# Design review: a helical minibinder for a YokE-like PH domain

Where lysines lie among exposed nonpolar side chains, a binder has to cover the greasy surface without leaving charges stranded away from water. That is the problem posed by this site on a YokE-like PH domain-containing protein from the Terrabacteria group.

Target sequence: MAKVDKLQEMAAAHLEPSETALAVVIGAYETKILGSDTTRNGILIATEGRLVFYAKKFGGYDLESFAYRNISSFEQSKSPMGHRISFFATGHKVAMKWITDLPAMQIFTETVKSRMTGAHNSSTIAPQPEQQLAADPKDEVFDQLHKLGSLRDAGIVTDDEFTAKKAELLARL

Starting binder, 63 residues: SSFEAEEREIRRDLRAAQRQLADVKADPDDDDKEEKIEEAEDDIEFYEDPLKYLYRQMARARQ

Structure prediction before any mutation:
Amino acid sequence: MAKVDKLQEMAAAHLEPSETALAVVIGAYETKILGSDTTRNGILIATEGRLVFYAKKFGGYDLESFAYRNISSFEQSKSPMGHRISFFATGHKVAMKWITDLPAMQIFTETVKSRMTGAHNSSTIAPQPEQQLAADPKDEVFDQLHKLGSLRDAGIVTDDEFTAKKAELLARL
Amino acid sequence: SSFEAEEREIRRDLRAAQRQLADVKADPDDDDKEEKIEEAEDDIEFYEDPLKYLYRQMARARQ
Repeated sequence: MAKVDKLQEMAAAHLEPSETALAVVIGAYETKILGSDTTRNGILIATEGRLVFYAKKFGGYDLESFAYRNISSFEQSKSPMGHRISFFATGHKVAMKWITDLPAMQIFTETVKSRMTGAHNSSTIAPQPEQQLAADPKDEVFDQLHKLGSLRDAGIVTDDEFTAKKAELLARL
Repeated sequence: SSFEAEEREIRRDLRAAQRQLADVKADPDDDDKEEKIEEAEDDIEFYEDPLKYLYRQMARARQ
């Protein structure tokens, strides 16, 4: 049983009976407490009405909940260690880092952004086809394109090898 | 750099999880031993994933 599935099964008891886990990511939940950074390994679940953080620990668990109307500034970024998401909840910055499951992270961010838009309902920005500005799988492709160009410039690959590989990498964007 | 700080943090946490696993295995009287072993092993795997991700990025940067 995958770690995400095990944690999600444990967290299900803390969801309302009619709630659905629309998207889930696993990573290191980061908070600042008493002037220091603290991390807890767990999952962040996007449901119809809220985000739910759940982490198993010896002798218990940690649970936190954030209604979409109470969160703002949802951001995502990439680091060498994985992906990071962050948002503000009632004046506190919340983040999860070291997310390495890229498909799950993409679904999660799309879900949260859609739910936040509906929850804030103060003005309507027309829903649009997805134009995610930072598709994280594409960062890996861009890194490979950069290296491929360096190899061609150094004379390590032929022009034919460069063209074929470049087309392959561009098709993955 | 900040990625070096993150690597050190996760390696520290990994070593702590490995030490916890060893401590649990050494305790003959713990009624929850099998559960604690599984949780420690889950933590070890959790920290290994971002390290693997980092090393893949570094290997691609050298090519």

Every structure and outcome here is a computed prediction, not a laboratory measurement. Each mutant is made from, and compared with, the best design so far, called the incumbent.

## 1. Position 46

Bearing phenylalanine 46 to leucine in helix 2, the binder is predicted to bind with about unchanged strength. The starting design has no reliable placement on the target. Leu46 settles against target Lys3, Ile26 and Asn41, but these contacts bring no advantage, and the start remains the incumbent.

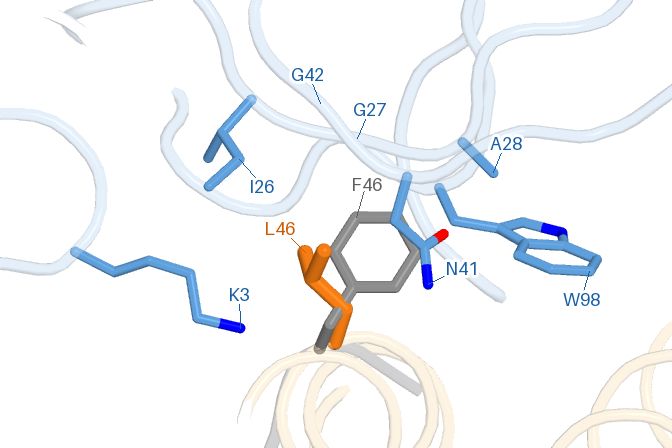
Phenylalanine 46 to leucine, with the old side chain gray, the new one orange, and target residues including Lys3, Ile26 and Asn41 blue. These views use one predicted model apiece and draw its polar contacts as dashes; the text counts only contacts that most of the models share.

## 2. Position 60

In the arginine 60 to lysine mutant, modelled binding is about as strong as in the incumbent. The substitution preserves a positive charge late in helix 2, where Lys60 finds no lasting partner on the target. It is not kept.

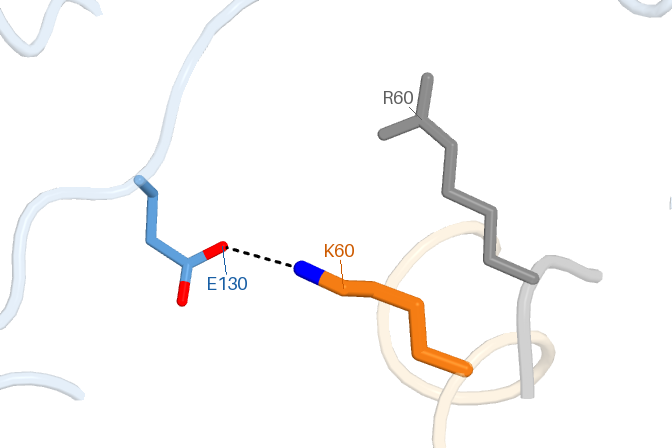
Arginine 60 to lysine, with target Glu130.

## 3. Position 61

Against the target, the alanine 61 to glutamate mutant is predicted to perform on par with the incumbent. The new helix 2 carboxylate makes no consistent contact, which may explain the indifference. Ala61 stays.

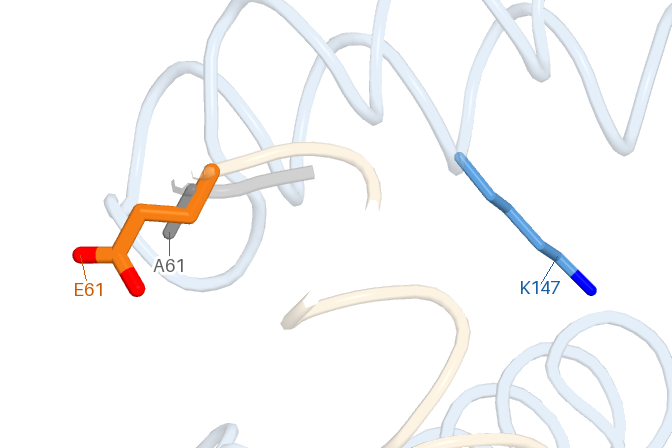
Alanine 61 to glutamate, with target Lys147.

## 4. Positions 20, 54, 57 and 62

This mutant combines glutamine 20 to lysine in helix 1 with leucine 54 to isoleucine, glutamine 57 to glutamate and arginine 62 to alanine in helix 2. The computed verdict is neutral for binding. Ile54 rests on target Pro80 and Met81, Glu57 grazes target Lys78, and the other two hold no contact. None is retained.

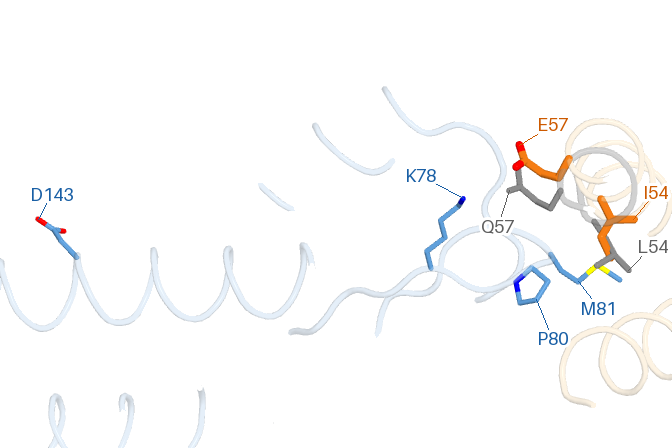
Leucine 54 to isoleucine and glutamine 57 to glutamate, with target Lys78, Pro80 and Met81.

## 5. Positions 6, 9, 42 and 63

If the binder acquires glutamate 6 to leucine, glutamate 9 to valine, aspartate 42 to tryptophan and glutamine 63 to valine, the complex is expected to be about as stable as before. Adding nonpolar surface to both helices and the tail leaves the placement unresolved, and the incumbent stands.

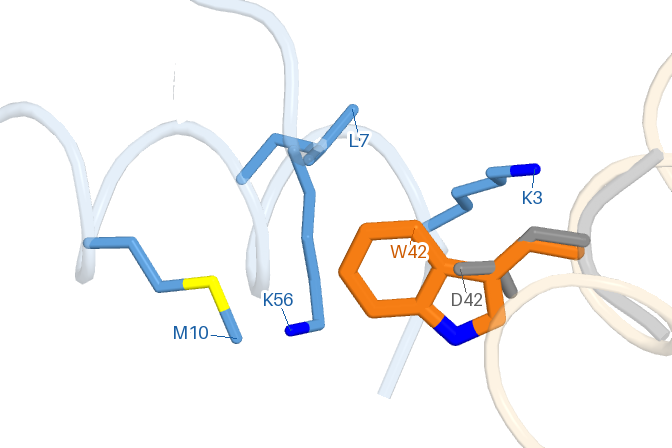
Aspartate 42 to tryptophan, with target Lys3, Leu7, Met10 and Lys56.

## 6. Positions 45, 46, 49 and 53

Applied to helix 2, glutamate 45 to aspartate, phenylalanine 46 to asparagine, aspartate 49 to tryptophan and tyrosine 53 to phenylalanine are together predicted to be detrimental to binding. Neither design docks convincingly, so contacts cannot explain the decline. The set is dropped.

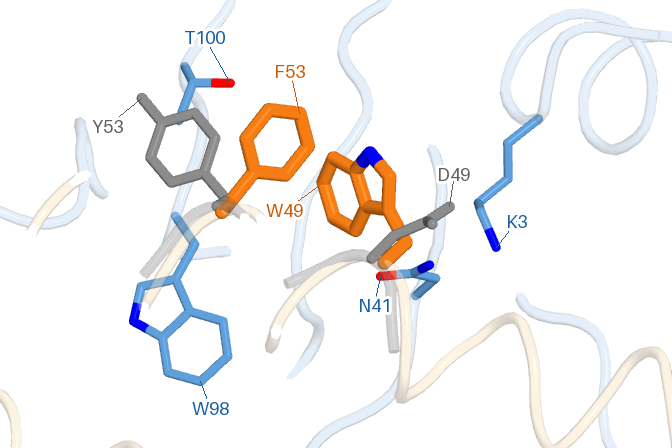
Tyrosine 53 to phenylalanine and aspartate 49 to tryptophan, with target Lys3, Asn41, Trp98 and Thr100.

## 7. Positions 38, 42, 49 and 63

Bearing glutamate 38 to glutamine, aspartate 42 to tyrosine, aspartate 49 to threonine and glutamine 63 to aspartate, the binder has roughly unchanged predicted affinity. On helix 2, Tyr42 lies against target Lys3 and Asn41, while Thr49 brushes target Thr100. Gln38 and the terminal Asp63 engage nothing steadily. The incumbent stays.

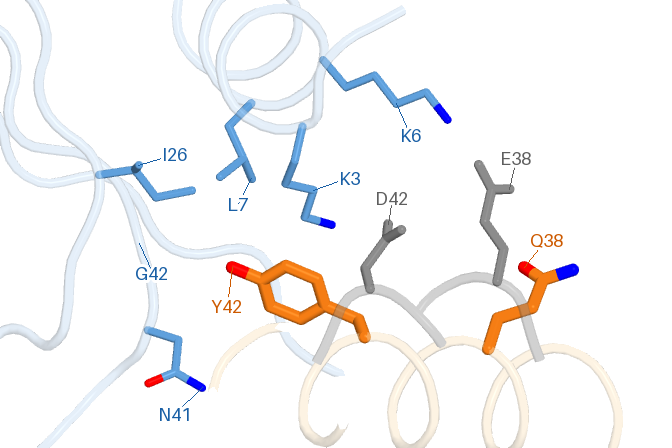
Aspartate 42 to tyrosine and glutamate 38 to glutamine, with target Lys3, Lys6 and Asn41.

## 8. Position 46

In the phenylalanine 46 to histidine mutant, predicted binding is weaker than in the incumbent. Neither has a dependable placement. Since leucine is tolerated here, this helix 2 position may prefer a nonpolar side chain to a polar ring. Phe46 is retained.

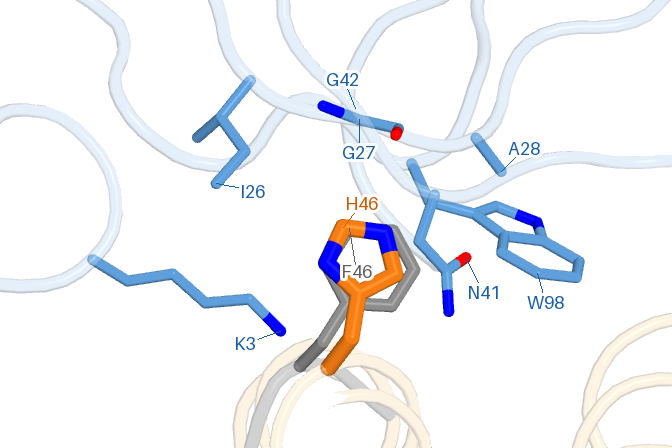
Phenylalanine 46 to histidine, with target Ile26, Ala28, Asn41 and Trp98.

## 9. Positions 10, 42, 60 and 63

The mutant with isoleucine 10 to tyrosine, aspartate 42 to leucine, arginine 60 to asparagine and glutamine 63 to tryptophan is predicted to perform on par with the incumbent. Tyr10 in helix 1 meets target Met81 and Trp98, and Leu42 in helix 2 meets target Lys3. The other two make no stable contact, and nothing carries forward.

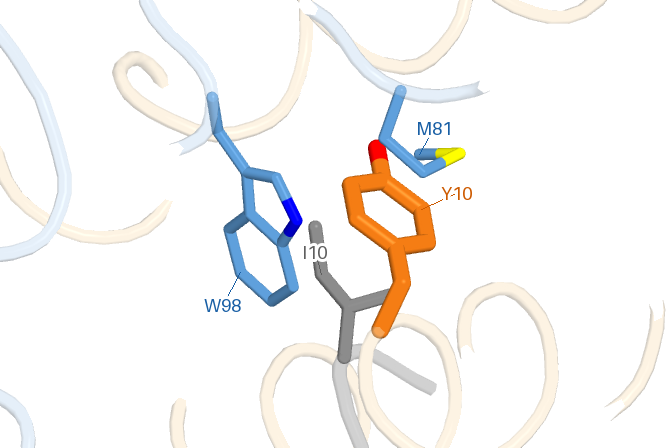
Isoleucine 10 to tyrosine, with target Met81 and Trp98.

## 10. Position 13

The substitution is aspartate 13 to histidine in helix 1, and the computed verdict is stabilizing for binding. The previously unsettled binder now docks with His13 against target Trp98. An imidazole ring plausibly suits the indole better than a carboxylate, which is costly to withdraw from water. This mutant becomes the incumbent.

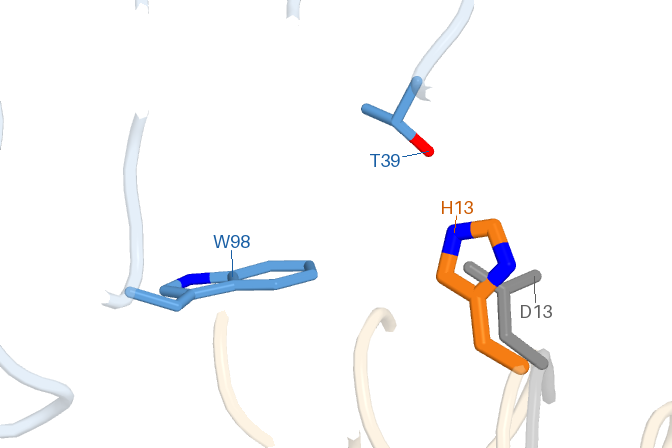
Aspartate 13 to histidine, with target Thr39 and Trp98.

## 11. Positions 2, 38, 49 and 57

If the binder acquires serine 2 to isoleucine, glutamate 38 to aspartate, aspartate 49 to threonine and glutamine 57 to glutamate, the complex is expected to be more stable. All four carry forward.

In helix 2, Thr49 packs against target Thr100, which Asp49 only skims. The shorter Asp38 gives up a salt bridge to target Lys6, and position 57 loses a faint touch on target Pro80. Position 2, in helix 1, remains unengaged. Target Lys3 gains a salt bridge with binder Asp43 and loses a backbone hydrogen bond with binder Asp42. The gains may outweigh the losses, but no single substitution can be credited.

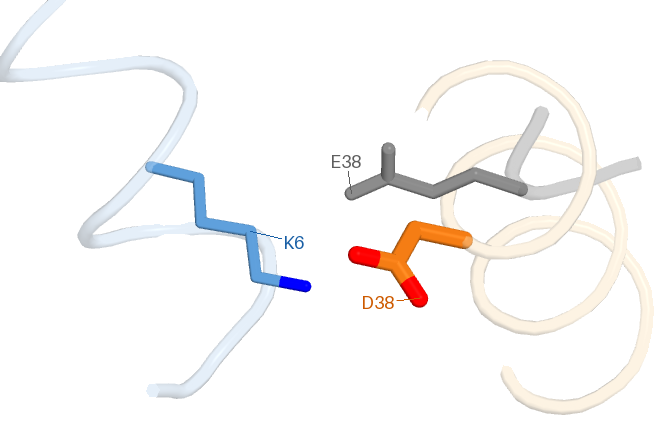
Glutamate 38 to aspartate, with target Lys6.

## 12. Positions 6, 10, 42 and 53

Applied together, glutamate 6 to phenylalanine, isoleucine 10 to arginine, aspartate 42 to alanine and tyrosine 53 to glutamine are predicted to be severely detrimental to binding. The mutant loses its defined placement and is discarded. In the incumbent, Glu6 and Ile10 cover target Met81 and Trp98, Asp42 pairs with target Lys6, and Tyr53 rests on target Thr100. Arginine's charge on a nonpolar patch is one possible cause.

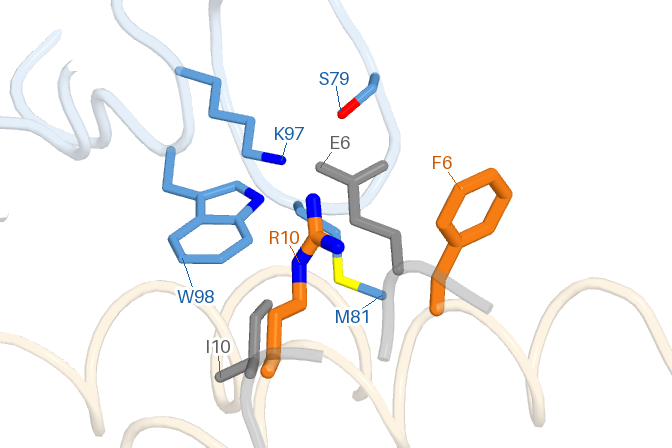
Glutamate 6 to phenylalanine and isoleucine 10 to arginine, overlaid on the incumbent's pose, with target Met81 and Trp98.

## 13. Position 50

Bearing proline 50 to valine in helix 2, the binder is predicted to bind less strongly. Either residue contacts target Met81 and Trp98, so the cost seems indirect. Binder Glu6 loses its hydrogen bond and packing with target Trp98, and binder Thr49 leaves target Thr100. New contacts from Ile2, Glu39 and Phe46 to target Pro80, Phe58 and Trp98, respectively, apparently fail to compensate. The incumbent stands.

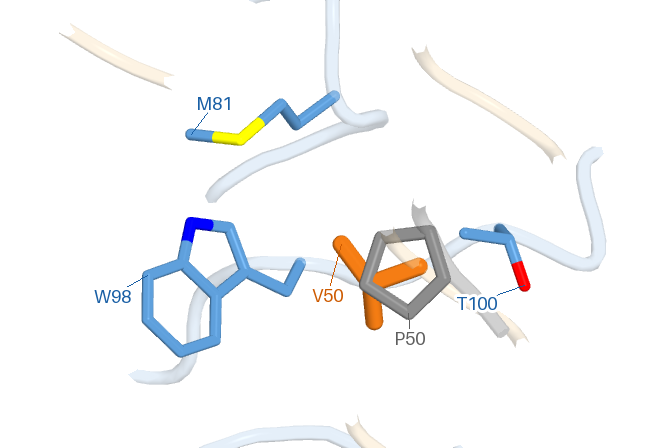
Proline 50 to valine, with target Met81, Trp98 and Thr100.

## 14. Positions 3, 6, 10 and 54

In the mutant with phenylalanine 3 to methionine, glutamate 6 to isoleucine, isoleucine 10 to arginine and leucine 54 to threonine, modelled binding is far weaker. The original residues, drawn from both helices, together cover target Pro80, Met81 and Trp98. No reliable docking survives, perhaps because arginine and threonine make that face too polar. The set is rejected.

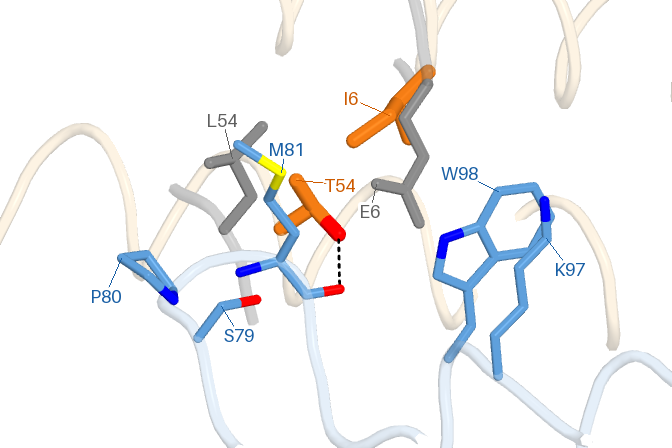
Glutamate 6 to isoleucine and leucine 54 to threonine, with target Pro80, Met81 and Trp98.

## 15. Positions 6, 35, 43 and 46

The mutant with glutamate 6 to leucine, glutamate 35 to arginine, aspartate 43 to serine and phenylalanine 46 to methionine is predicted to perform far worse than the incumbent. Before substitution, binder Asp43 bonds to target Lys3 and Asn41, and binder Phe46 lies across target strand residues Ile26, Gly27, Ala28 and Asn41. Afterwards the placement is uncertain. Removing three acids near a lysine-rich surface may contribute, as may losing the ring. None is kept.

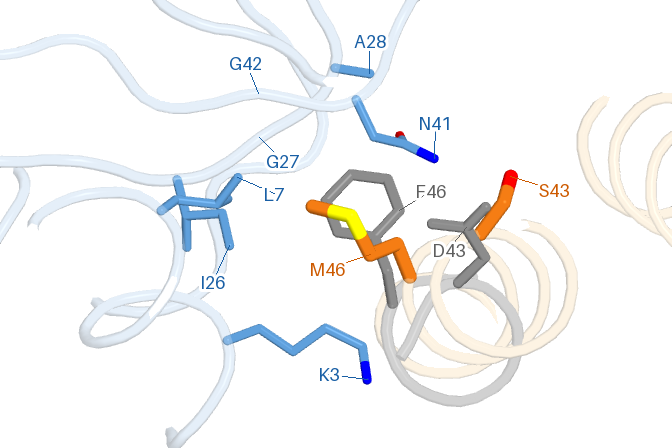
Phenylalanine 46 to methionine and aspartate 43 to serine, with target Lys3, Ile26 and Asn41.

## 16. Position 10

For isoleucine 10 to phenylalanine, the computed verdict is strongly destabilizing for binding. Ile10 fits against target Met81 and Trp98, whereas the mutant has no settled placement. The ring may be too bulky for this arrangement of helix 1, although tyrosine reaches the same patch in the different background of mutant 9. Ile10 stays.

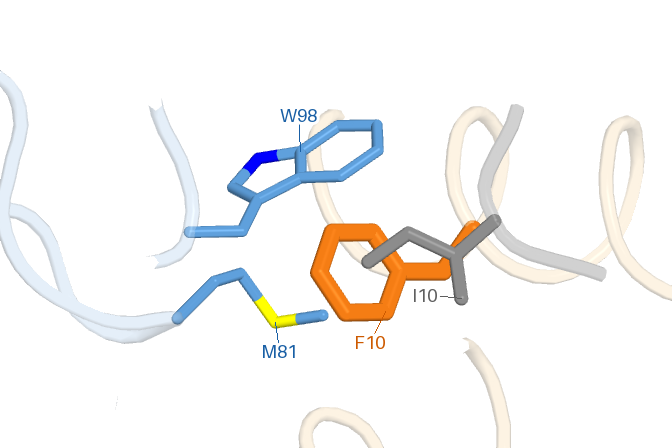
Isoleucine 10 to phenylalanine, with target Met81 and Trp98.

## 17. Position 54

If the binder acquires leucine 54 to isoleucine, the complex is expected to be far less stable. Both isomers reach target Pro80 and Met81 from helix 2, and binder Glu6 even gains a hydrogen bond to target Ser79, so the contacts do not explain the loss. The same substitution appears in the neutral mutant 4, whose parent has no defined interface to disturb. Leu54 stays.

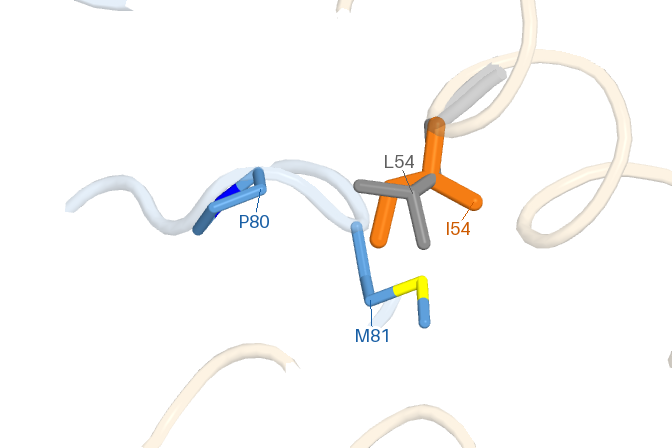
Leucine 54 to isoleucine, with target Pro80 and Met81.

## 18. Positions 6, 32, 39 and 50

Applied together, glutamate 6 to alanine, aspartate 32 to glycine, glutamate 39 to leucine and proline 50 to valine are predicted to benefit binding. This mutant becomes the incumbent.

The binder shifts on the target. In helix 2, Leu39 trades a salt bridge with target Lys56 for packing along Lys56, Lys57 and Phe58. Gly32, in the binder's loop, now grazes that phenylalanine, while binder Glu35 packs against it and hydrogen bonds to the backbone of target Gly59. Ala6 keeps target Met81 but releases Trp98, and Val50 touches both, as proline does.

Binder Asp42 regains its backbone hydrogen bond to target Lys3 as Asp43 loses its salt bridge there. Binder Thr49 and Leu54 part from target Thr100 and Met81, respectively. Since valine alone is unfavorable in mutant 13, the gain presumably depends on its companions or on the combination.

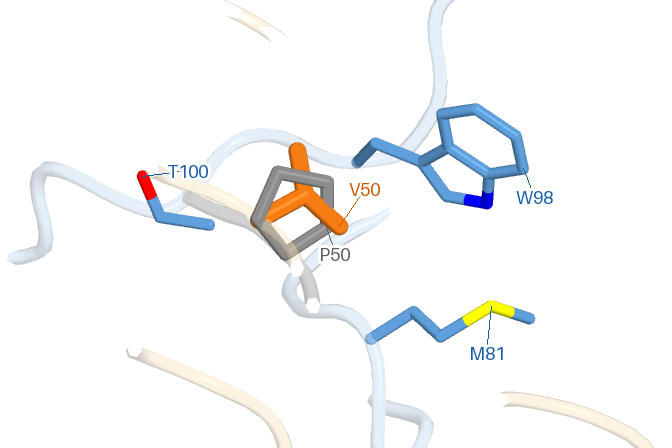
Proline 50 to valine, with target Met81, Trp98 and Thr100.

## What this target wants

Mutant 18 is the best design overall, with a confidently modelled interface and far better predicted binding than the start.

Final sequence: SIFEAAEREIRRHLRAAQRQLADVKADPDDDGKEEKIDLAEDDIEFYETVLKYLYREMARARQ

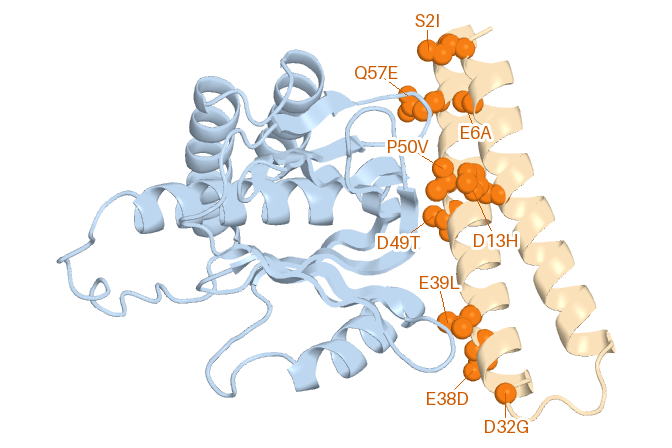
The final complex, with the target pale blue, the binder pale orange, and side chains that differ from the start as orange spheres.

The predictions favor two helices that jointly cover target Pro80, Met81 and Trp98. Binder Ile2, Phe3, Tyr53 and Leu54 surround the proline, Ala6, Ile10 and Val50 meet the methionine, and His13 lies against the tryptophan. That histidine is the only gain traced to a single substitution.

Along helix 2, the favored design places nonpolar Phe46 on the target's strands, hydrogen bonds from Asp43 and Tyr47 to target Asn41, and aliphatic Leu39 beside target Phe58. Binder Glu9, Glu35 and Glu57 pair with target Lys97, Lys56 and Lys78, respectively.

The predictions argue against polar residues at binder position 46, phenylalanine at 10 and isoleucine at 54. Arginine at 10 is also suspect, though it appears only in combinations. Substitutions at positions 60 to 63 show no sign of helping. On the nonpolar patch, shape appears to matter alongside hydrophobicity, since even an isomer can sharply weaken predicted binding.